# Point mutants of a minibinder designed against FlgN

The binder covered a largely helical surface of the flagellar biosynthesis protein FlgN, where nonpolar side chains lay among polar and charged ones. The 89-residue minibinder met this surface with its second and third helices. All structures and binding outcomes here were computed, and none rested on a measured affinity.

Target sequence: MTDTLQRLIEALRDELQQYGEMLALLDQQQAQVCARVADELLASVTMLQEQGTVMQGARRQREECRAAAAREVGLDAEAPFKELIPRLPSSLRPLLQALVDENNDLLRRVQQRARQNHFLLNRSVELMQNVIGSLVPQARPLTYGHAGTMASPALPSRVLYDAVG

Starting binder sequence: MSLEEFKKLVDELEKKGNKLIEKIKEKNPEVAEFYKKLHDAVVENGRKHLENQPIKEFFKEVFGEEIVEANSKVLEKGLELHMKFLKML

Predicted complex (target, then binder):
Amino acid sequence: MTDTLQRLIEALRDELQQYGEMLALLDQQQAQVCARVADELLASVTMLQEQGTVMQGARRQREECRAAAAREVGLDAEAPFKELIPRLPSSLRPLLQALVDENNDLLRRVQQRARQNHFLLNRSVELMQNVIGSLVPQARPLTYGHAGTMASPALPSRVLYDAVG
Amino acid sequence: MSLEEFKKLVDELEKKGNKLIEKIKEKNPEVAEFYKKLHDAVVENGRKHLENQPIKEFFKEVFGEEIVEANSKVLEKGLELHMKFLKML
């Protein structure tokens, strides 16, 4: 029982840390959208995916530890913390309840920040689609094609890169 | 776009982009160095996106499908845009 509860507490703390890391990456993504730094925005997507893998692992470990604790107190392995915590030693109940509450609160903040970024990301996608379909000619200059005098169009200005968001 | 189409885009970007950067290097090495760093980062993130596809269902569970799609589209359009800019240099 004590070893199982120690592992559960450690899993809850690790899960909380991973939600914090995800929130930090979402904060970075929001700033990168606003600053319109294109390469960093692309990296933010893959960094979130990689942190997602770590976060998923932490959630799985915590679920396993909860199930082990539930079995030790005679509950079904699927028993939620609401049913589990009252069965645990009374000295540990406030700590476990606080960790569960902190995890839920931080996950809620993570989800909220992702929803805020969603609108900014959609605007970024729309702007990029417009630039991709832009009127900047690639195969043929806008000048009339006479005997070797065709000119290539100018490169897109920084304004097009800055038009994200 | 489909995952297969995205893989083709990453492959094409790496192959053609490297050639374009070498041409720029002949005329302006400092500009070429800037765009090579950007290009390598873009290709790397394209490859990572392909490798990270298994996490997609977990992300849908946590954030919802619309948020996952928006992040994927940022990568897709970012790579397409980068390819266009390299071709114009």
């Amino acid at each position: 029982m004590t070893d199982t509860l120690q592992r559960l507490i450690e899993a809850l703390r690790d899960e909380l840390q991973q939600y914090g890391e995800m929130l930090a990456l979402l904060d970075q993504q929001q700033a990168q959208v606003c600053a319109r730094v294109a390469d960093e925005l692309l990296a933010s997507v893959t960094m979130l995916q990689e942190q997602g893998t770590v976060m998923q692992g932490a959630r799985r470990q915590r679920e396993e530890c909860r199930a082990a604790a539930a079995r030790e107190v005679g509950l079904d392995a699927e028993a939620p913390f609401k049913e589990l915590i009252p069965r645990l030693p009374s000295s540990l109940r406030p700590l476990l309840q606080a960790l569960v509450d902190e995890n839920n609160d931080l996950l809620r903040r993570v989800q909220q920040r992702a929803r805020q970024n969603h609108f900014l990301l959609n605007r970024s996608v729309e702007l990029m689609q417009n630039v991709i379909g832009s009127l900047v000619p690639q195969a043929r200059p806008l000048t009339y094609g006479h005997a070797g005098t065709m000119a290539s169009p100018a490169l897109p200005s920084r304004v097009l890169y800055d038009a994200v968001g | 776009m489909s995952l297969e189409e995205f893989k083709k885009l990453v492959d094409e970007l790496e192959k053609k982009g490297n050639k374009l950067i070498e041409k720029i290097k002949e005329k302006n090495p400092e500009v070429a160095e800037f765009y090579k760093k950007l290009h390598d980062a873009v290709v790397e993130n394209g490859r990572k996106h392909l490798e990270n596809q298994p996490i997609k269902e977990f992300f849908k569970e946590v954030f919802g499908e619309e948020i996952v799609e928006a992040n994927s589209k940022v990568l897709e359009k970012g790579l397409e845009l980068h390819m266009k800019f390299l071709k114009m240099l």

Each mutant carried one binder mutation and was compared with the running best from which it was made, initially the starting design.

(1) N52R was predicted to weaken binding greatly. On helix 2, the asparagine had donated or accepted a hydrogen bond with target Q49. Arginine still lay against Q49 and formed a salt bridge with target E50, but the hydrogen bond disappeared, as did contacts made by binder L38, V42 and I55. The new charge pair apparently could not replace the fit of the short amide.

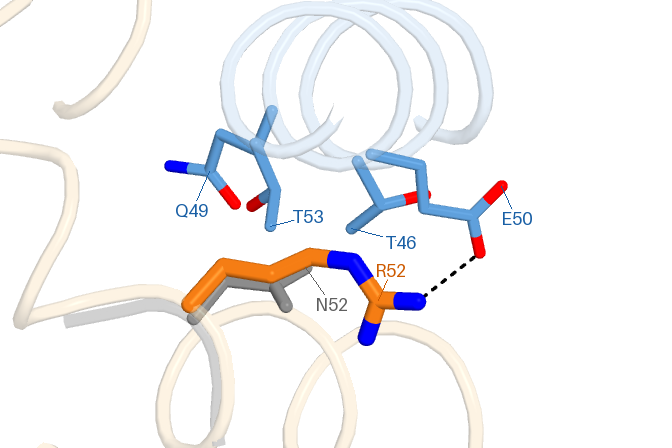
N52R beside target Q49 and E50, with the old side chain in gray, the new one in orange and target residues in blue. Only one of the repeated predictions is pictured each time, with dashes for its possible hydrogen bonds; only those that persist from model to model count as bonds in the text.

(2) K77R came out behind in the prediction. At this helix 3 position, both lysine and arginine rested against target M128 and Q129, although the distant binder V62 lost touch with target M55. The charge was conserved, and the local contacts did not explain the result.

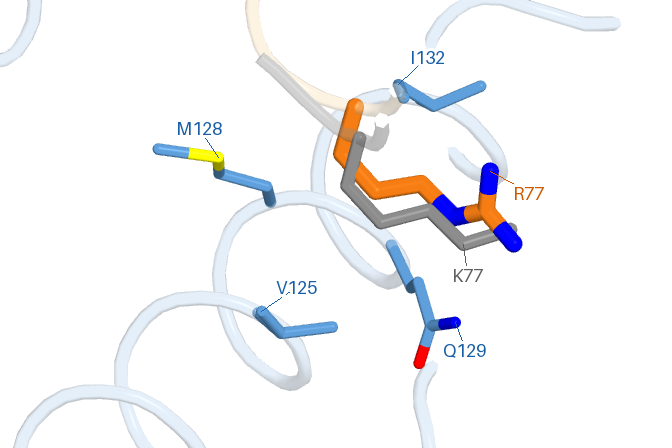
K77R with target V125, M128, Q129 and I132.

(3) With K48N, predicted binding weakened sharply. The helix 2 lysine had lain across target T46 and formed a salt bridge with target E50. The mutant could not be placed reliably on the target, so its contacts were unknown. Asparagine is shorter and neutral, and probably lacked both the reach and the charge this site called for.

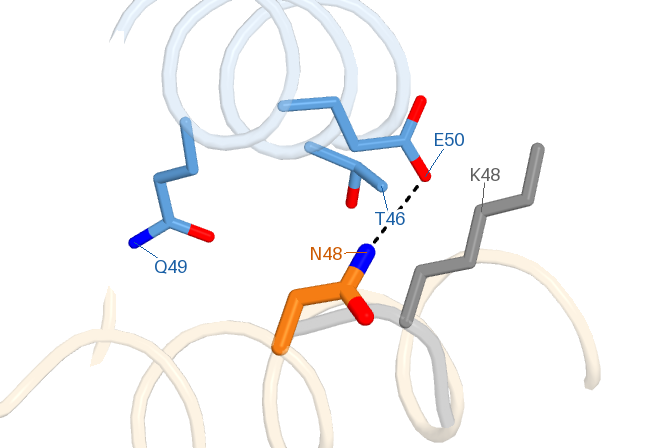
K48N with target T46, Q49 and E50.

(4) V42R was predicted to strengthen binding and was carried forward in the new running best. Valine, on helix 2, had touched only target L42. Arginine kept that contact and added a salt bridge to target D39, plausibly because its long chain could pass a nonpolar neighbor and deliver a charge to the acid beyond. The binder also shifted, gaining and losing other contacts, so the salt bridge may not have been the whole cause.

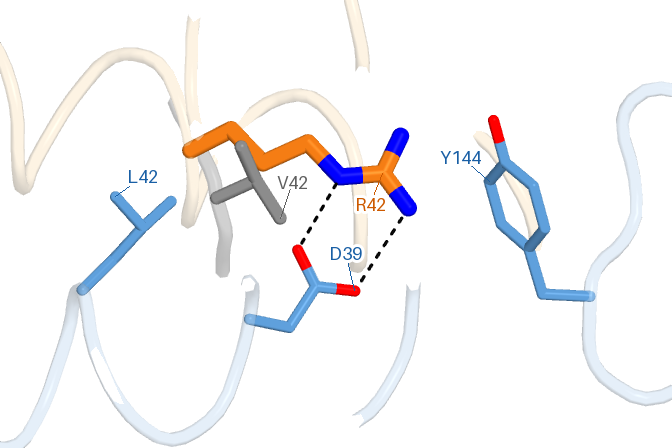
V42R with target D39, L42 and Y144.

(5) L81I fell behind the new running best in the prediction. Leucine on helix 3 had contacted target C34, V131 and I132. Isoleucine retained I132 and met target M128 but gave up C34 and V131. Since these side chains are isomers, the position of the branch probably mattered more than hydrophobicity.

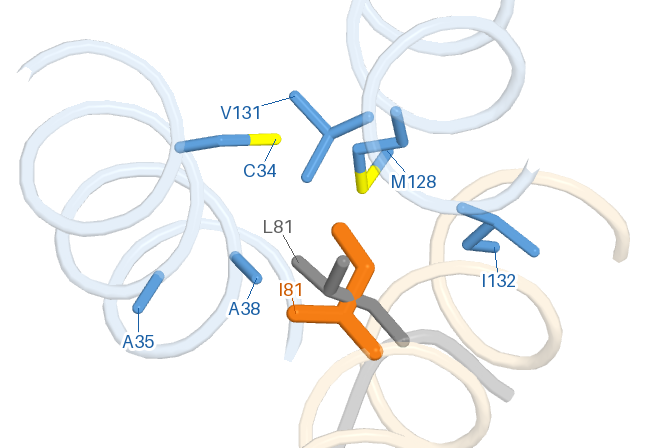
L81I with target C34, M128, V131 and I132.

(6) For V74Q, the prediction was much weaker binding. This helix 3 valine had sat among target L41, L121 and V125, all nonpolar. No dependable model of the mutant complex emerged. A likely reason was the cost of burying a longer, polar amide among side chains that offered it no hydrogen bonds.

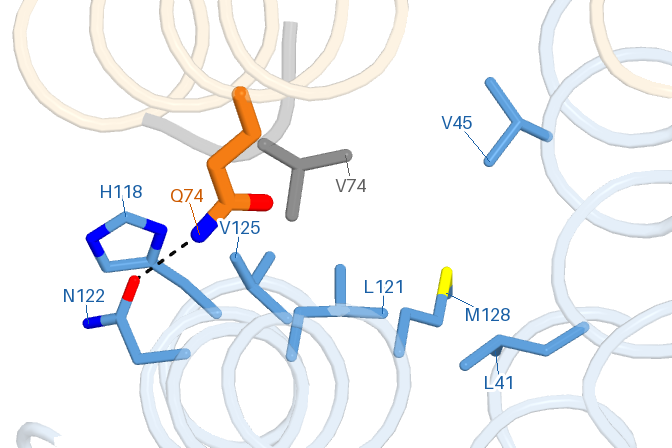
V74Q with target L41, V45, L121 and V125.

(7) N45A was predicted to weaken binding. The helix 2 asparagine had leaned on target L42 and T46 and hydrogen-bonded to T46, whereas alanine only grazed them. Removing the amide seemed to cost both a polar partner and close packing.

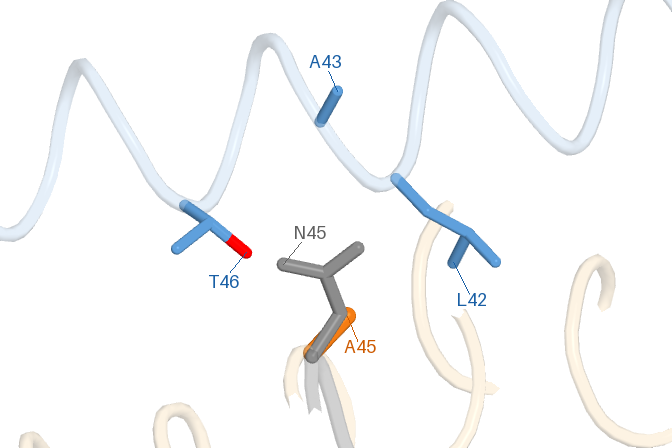
N45A with target L42, A43 and T46.

(8) F58L came out far behind in the prediction. From helix 2, the phenylalanine had spread over target G52, M55 and Q56, but leucine reached only Q56. Glycine leaves a shallow opening on a helix surface, and a broad ring probably covered this region better than a smaller, branched side chain could.

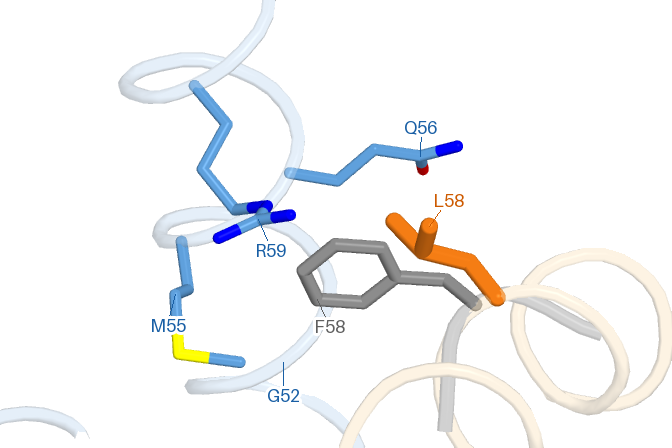
F58L with target G52, M55, Q56 and R59.

(9) N45Q weakened predicted binding by a wide margin. Glutamine preserved the amide and the contact with target L42, yet lost both the packing and the hydrogen bond at target T46. Together with N45A, this suggested that the site needed an amide at asparagine's length, and that a misplaced one might cost more than none.

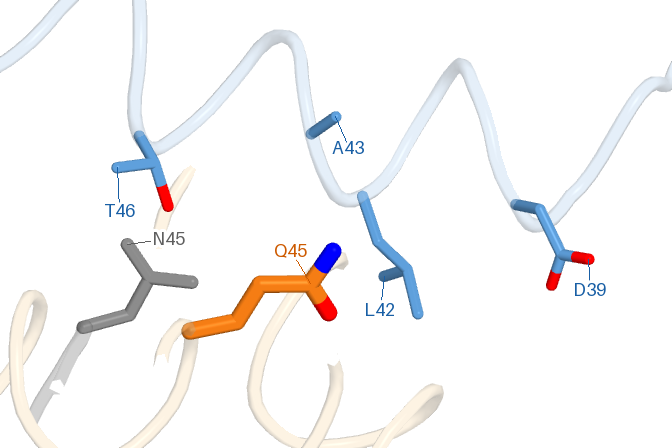
N45Q with target D39, L42, A43 and T46.

(10) The prediction put L81M behind the running best. Methionine kept leucine's contacts with target C34, V131 and I132 and extended to target A35 and M128. The wider reach did not help, perhaps because a flexible chain pays more to be held still. As with L81I, leucine's shape appeared to suit the site better.

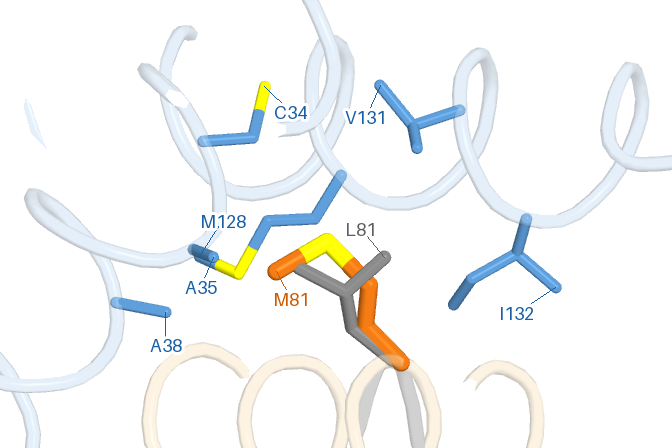
L81M with target C34, A35, M128, V131 and I132.

(11) I55L was expected to weaken binding. The helix 2 isoleucine had nestled against target Q49, G52, T53 and Q56, of which leucine kept only T53. Nearby, binder F59 lost its contact with target L48. Branching close to the backbone seemed to fit here, the reverse of the preference at binder position 81.

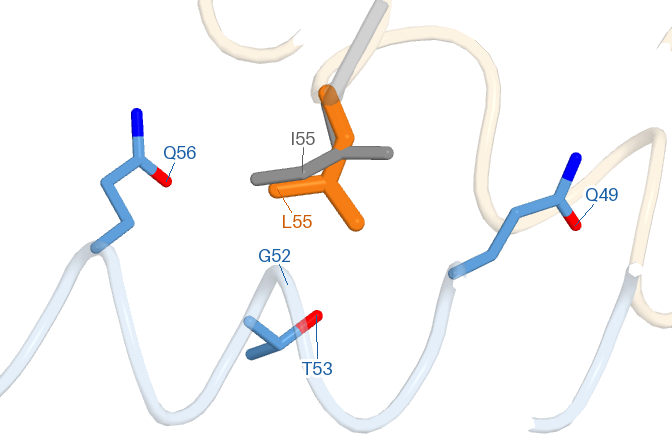
I55L with target Q49, G52, T53 and Q56.

(12) A70H came out far behind in the prediction. The helix 3 alanine had touched target L121 alone. Histidine also met target H118, N122 and V125, with hydrogen bonds to N122 and the L121 backbone. However, the binder moved, and its R42 and N45 came away from target L42. The larger side chain may have gained local contacts at the expense of the overall fit.

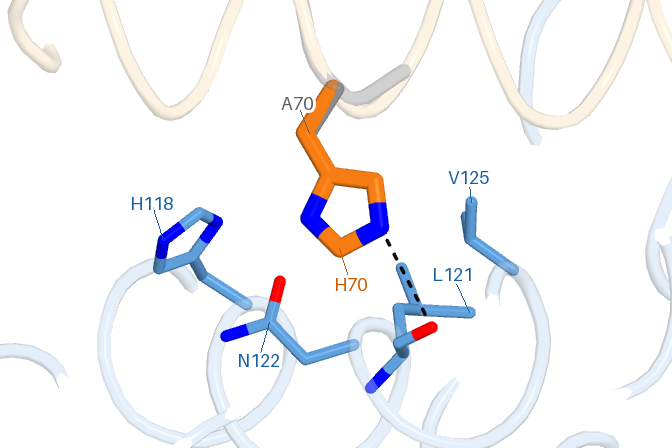
A70H with target H118, L121, N122 and V125, the earlier binder superimposed on the new pose.

(13) A70E was predicted to weaken binding severely. Glutamate contacted target H118 in place of L121, and the binder again moved. The salt bridge from binder R42 to target D39 and the hydrogen bond from binder H49 to target Q49 were lost, while binder E44 approached the like-charged target E50. Both mutants at position 70 suggested there was little room beyond a methyl group.

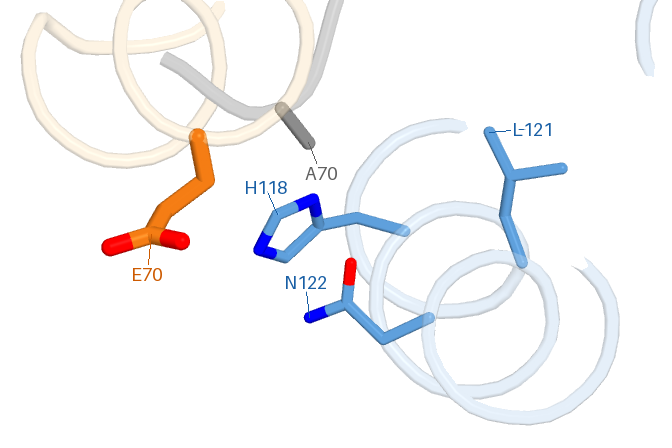
A70E with target H118, L121 and N122.

(14) L75Y left predicted binding essentially unchanged and was not kept. On helix 3, tyrosine preserved leucine's contacts with target L42 and V45 and added hydrogen bonds to target T46 and Q49. Binder R42, N45 and K48 each lost some packing, so gains and losses may have cancelled.

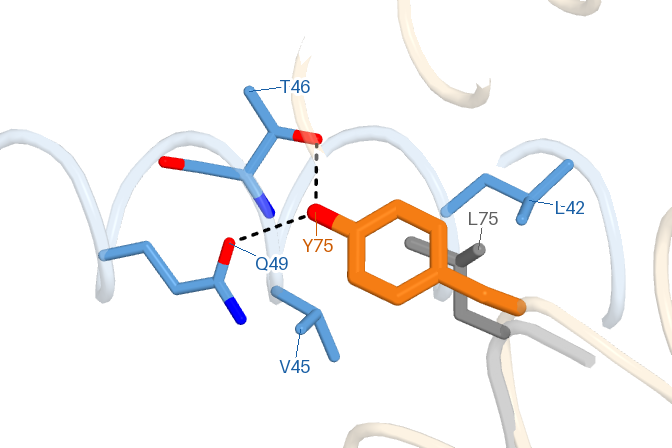
L75Y with target L42, V45, T46 and Q49.

(15) L75E fell far behind in the prediction, and the mutant's placement on the target was uncertain. Leucine had rested on the nonpolar target L42 and V45, where a carboxylate would presumably shed water with little compensation. The tolerance of tyrosine suggested that this position accepted a polar tip if the side chain still supplied a nonpolar body.

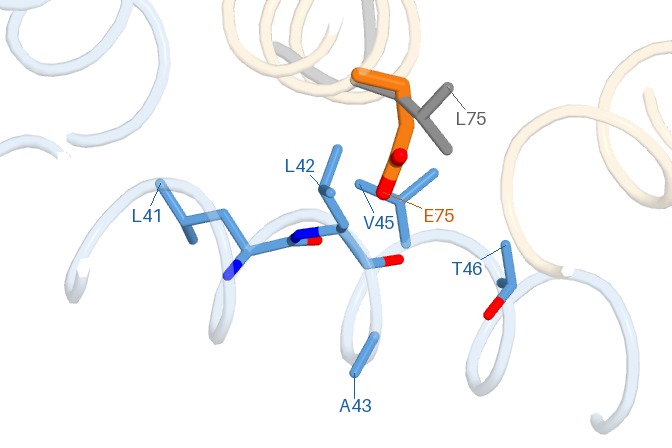
L75E with target L41, L42, V45 and T46, the mutant superimposed on the earlier design's pose.

(16) N71W came out ahead in the prediction and joined V42R in the running best. The helix 3 asparagine had contacted only target V45, while tryptophan reached target L48 as well. The large indole probably covered this nonpolar patch more fully, outweighing contacts lost by binder F58 and V74. Bulk was thus favored directly beside position 70, where it had been penalized.

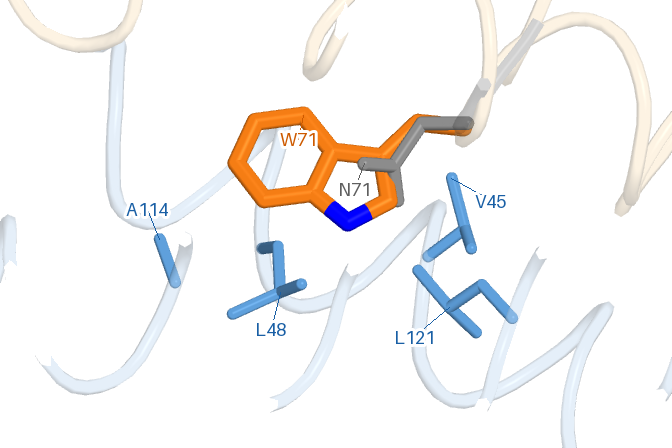
N71W with target V45, L48, A114 and L121.

(17) L89N was predicted to strengthen binding and was retained. Neither side chain at this C-terminal loop position made lasting contact with the target. Elsewhere, hydrogen bonds appeared from binder W71 to target Q29 and from binder N45 to the backbone of target L42, while binder R42 and N45 lost some packing. A polar residue may suit a chain end better, but these remote changes gave no clear explanation.

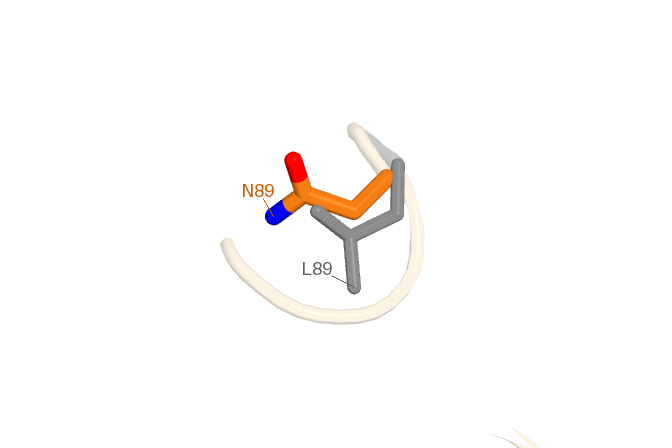
L89N, the earlier binder superimposed on the new pose, with no target residue near enough to be drawn.

The best design overall combined V42R, N71W and L89N. It came out far ahead of the starting design in the prediction, and its interface was modelled with confidence.

Final binder sequence: MSLEEFKKLVDELEKKGNKLIEKIKEKNPEVAEFYKKLHDARVENGRKHLENQPIKEFFKEVFGEEIVEAWSKVLEKGLELHMKFLKMN

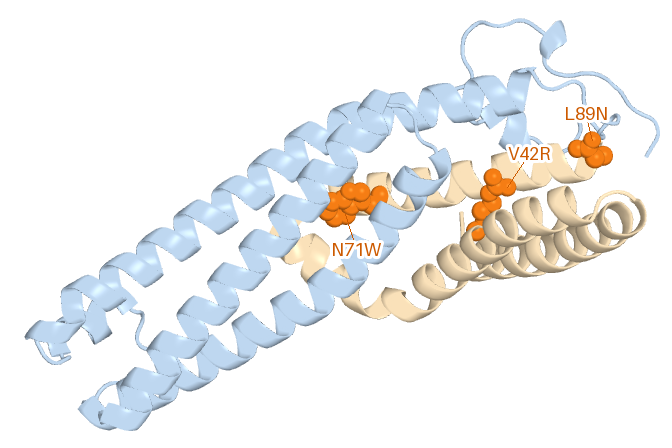
The final complex, with the target in pale blue, the binder in pale orange and side chains that differ from the start as orange spheres.

The predictions favored a nonpolar interface closely matched in shape. On binder helix 2, this meant β-branched I55 and aromatic F58 over the target stretch from Q49 to R59. Binder F59, V62, F63 and I67 also lay in the interface but were not varied. On helix 3, it meant a small residue at 70, tryptophan at 71, valine at 74, leucine or tyrosine at 75, and leucine at 81.

Around that core, the predictions favored polar side chains of suitable length and charge: binder R42 and K48 opposite target D39 and E50, and binder N45 and N52 hydrogen-bonded to target T46 and Q49. Asparagine was also preferred at binder position 89, outside the interface. The predictions argued against enlarging position 70, placing an amide at 74 or an acid at 75, shortening and neutralizing K48, and changing the reach of N45 or N52. Even conservative exchanges at 55, 58, 77 and 81 were disfavored, and extra contacts alone did not ensure stronger predicted binding.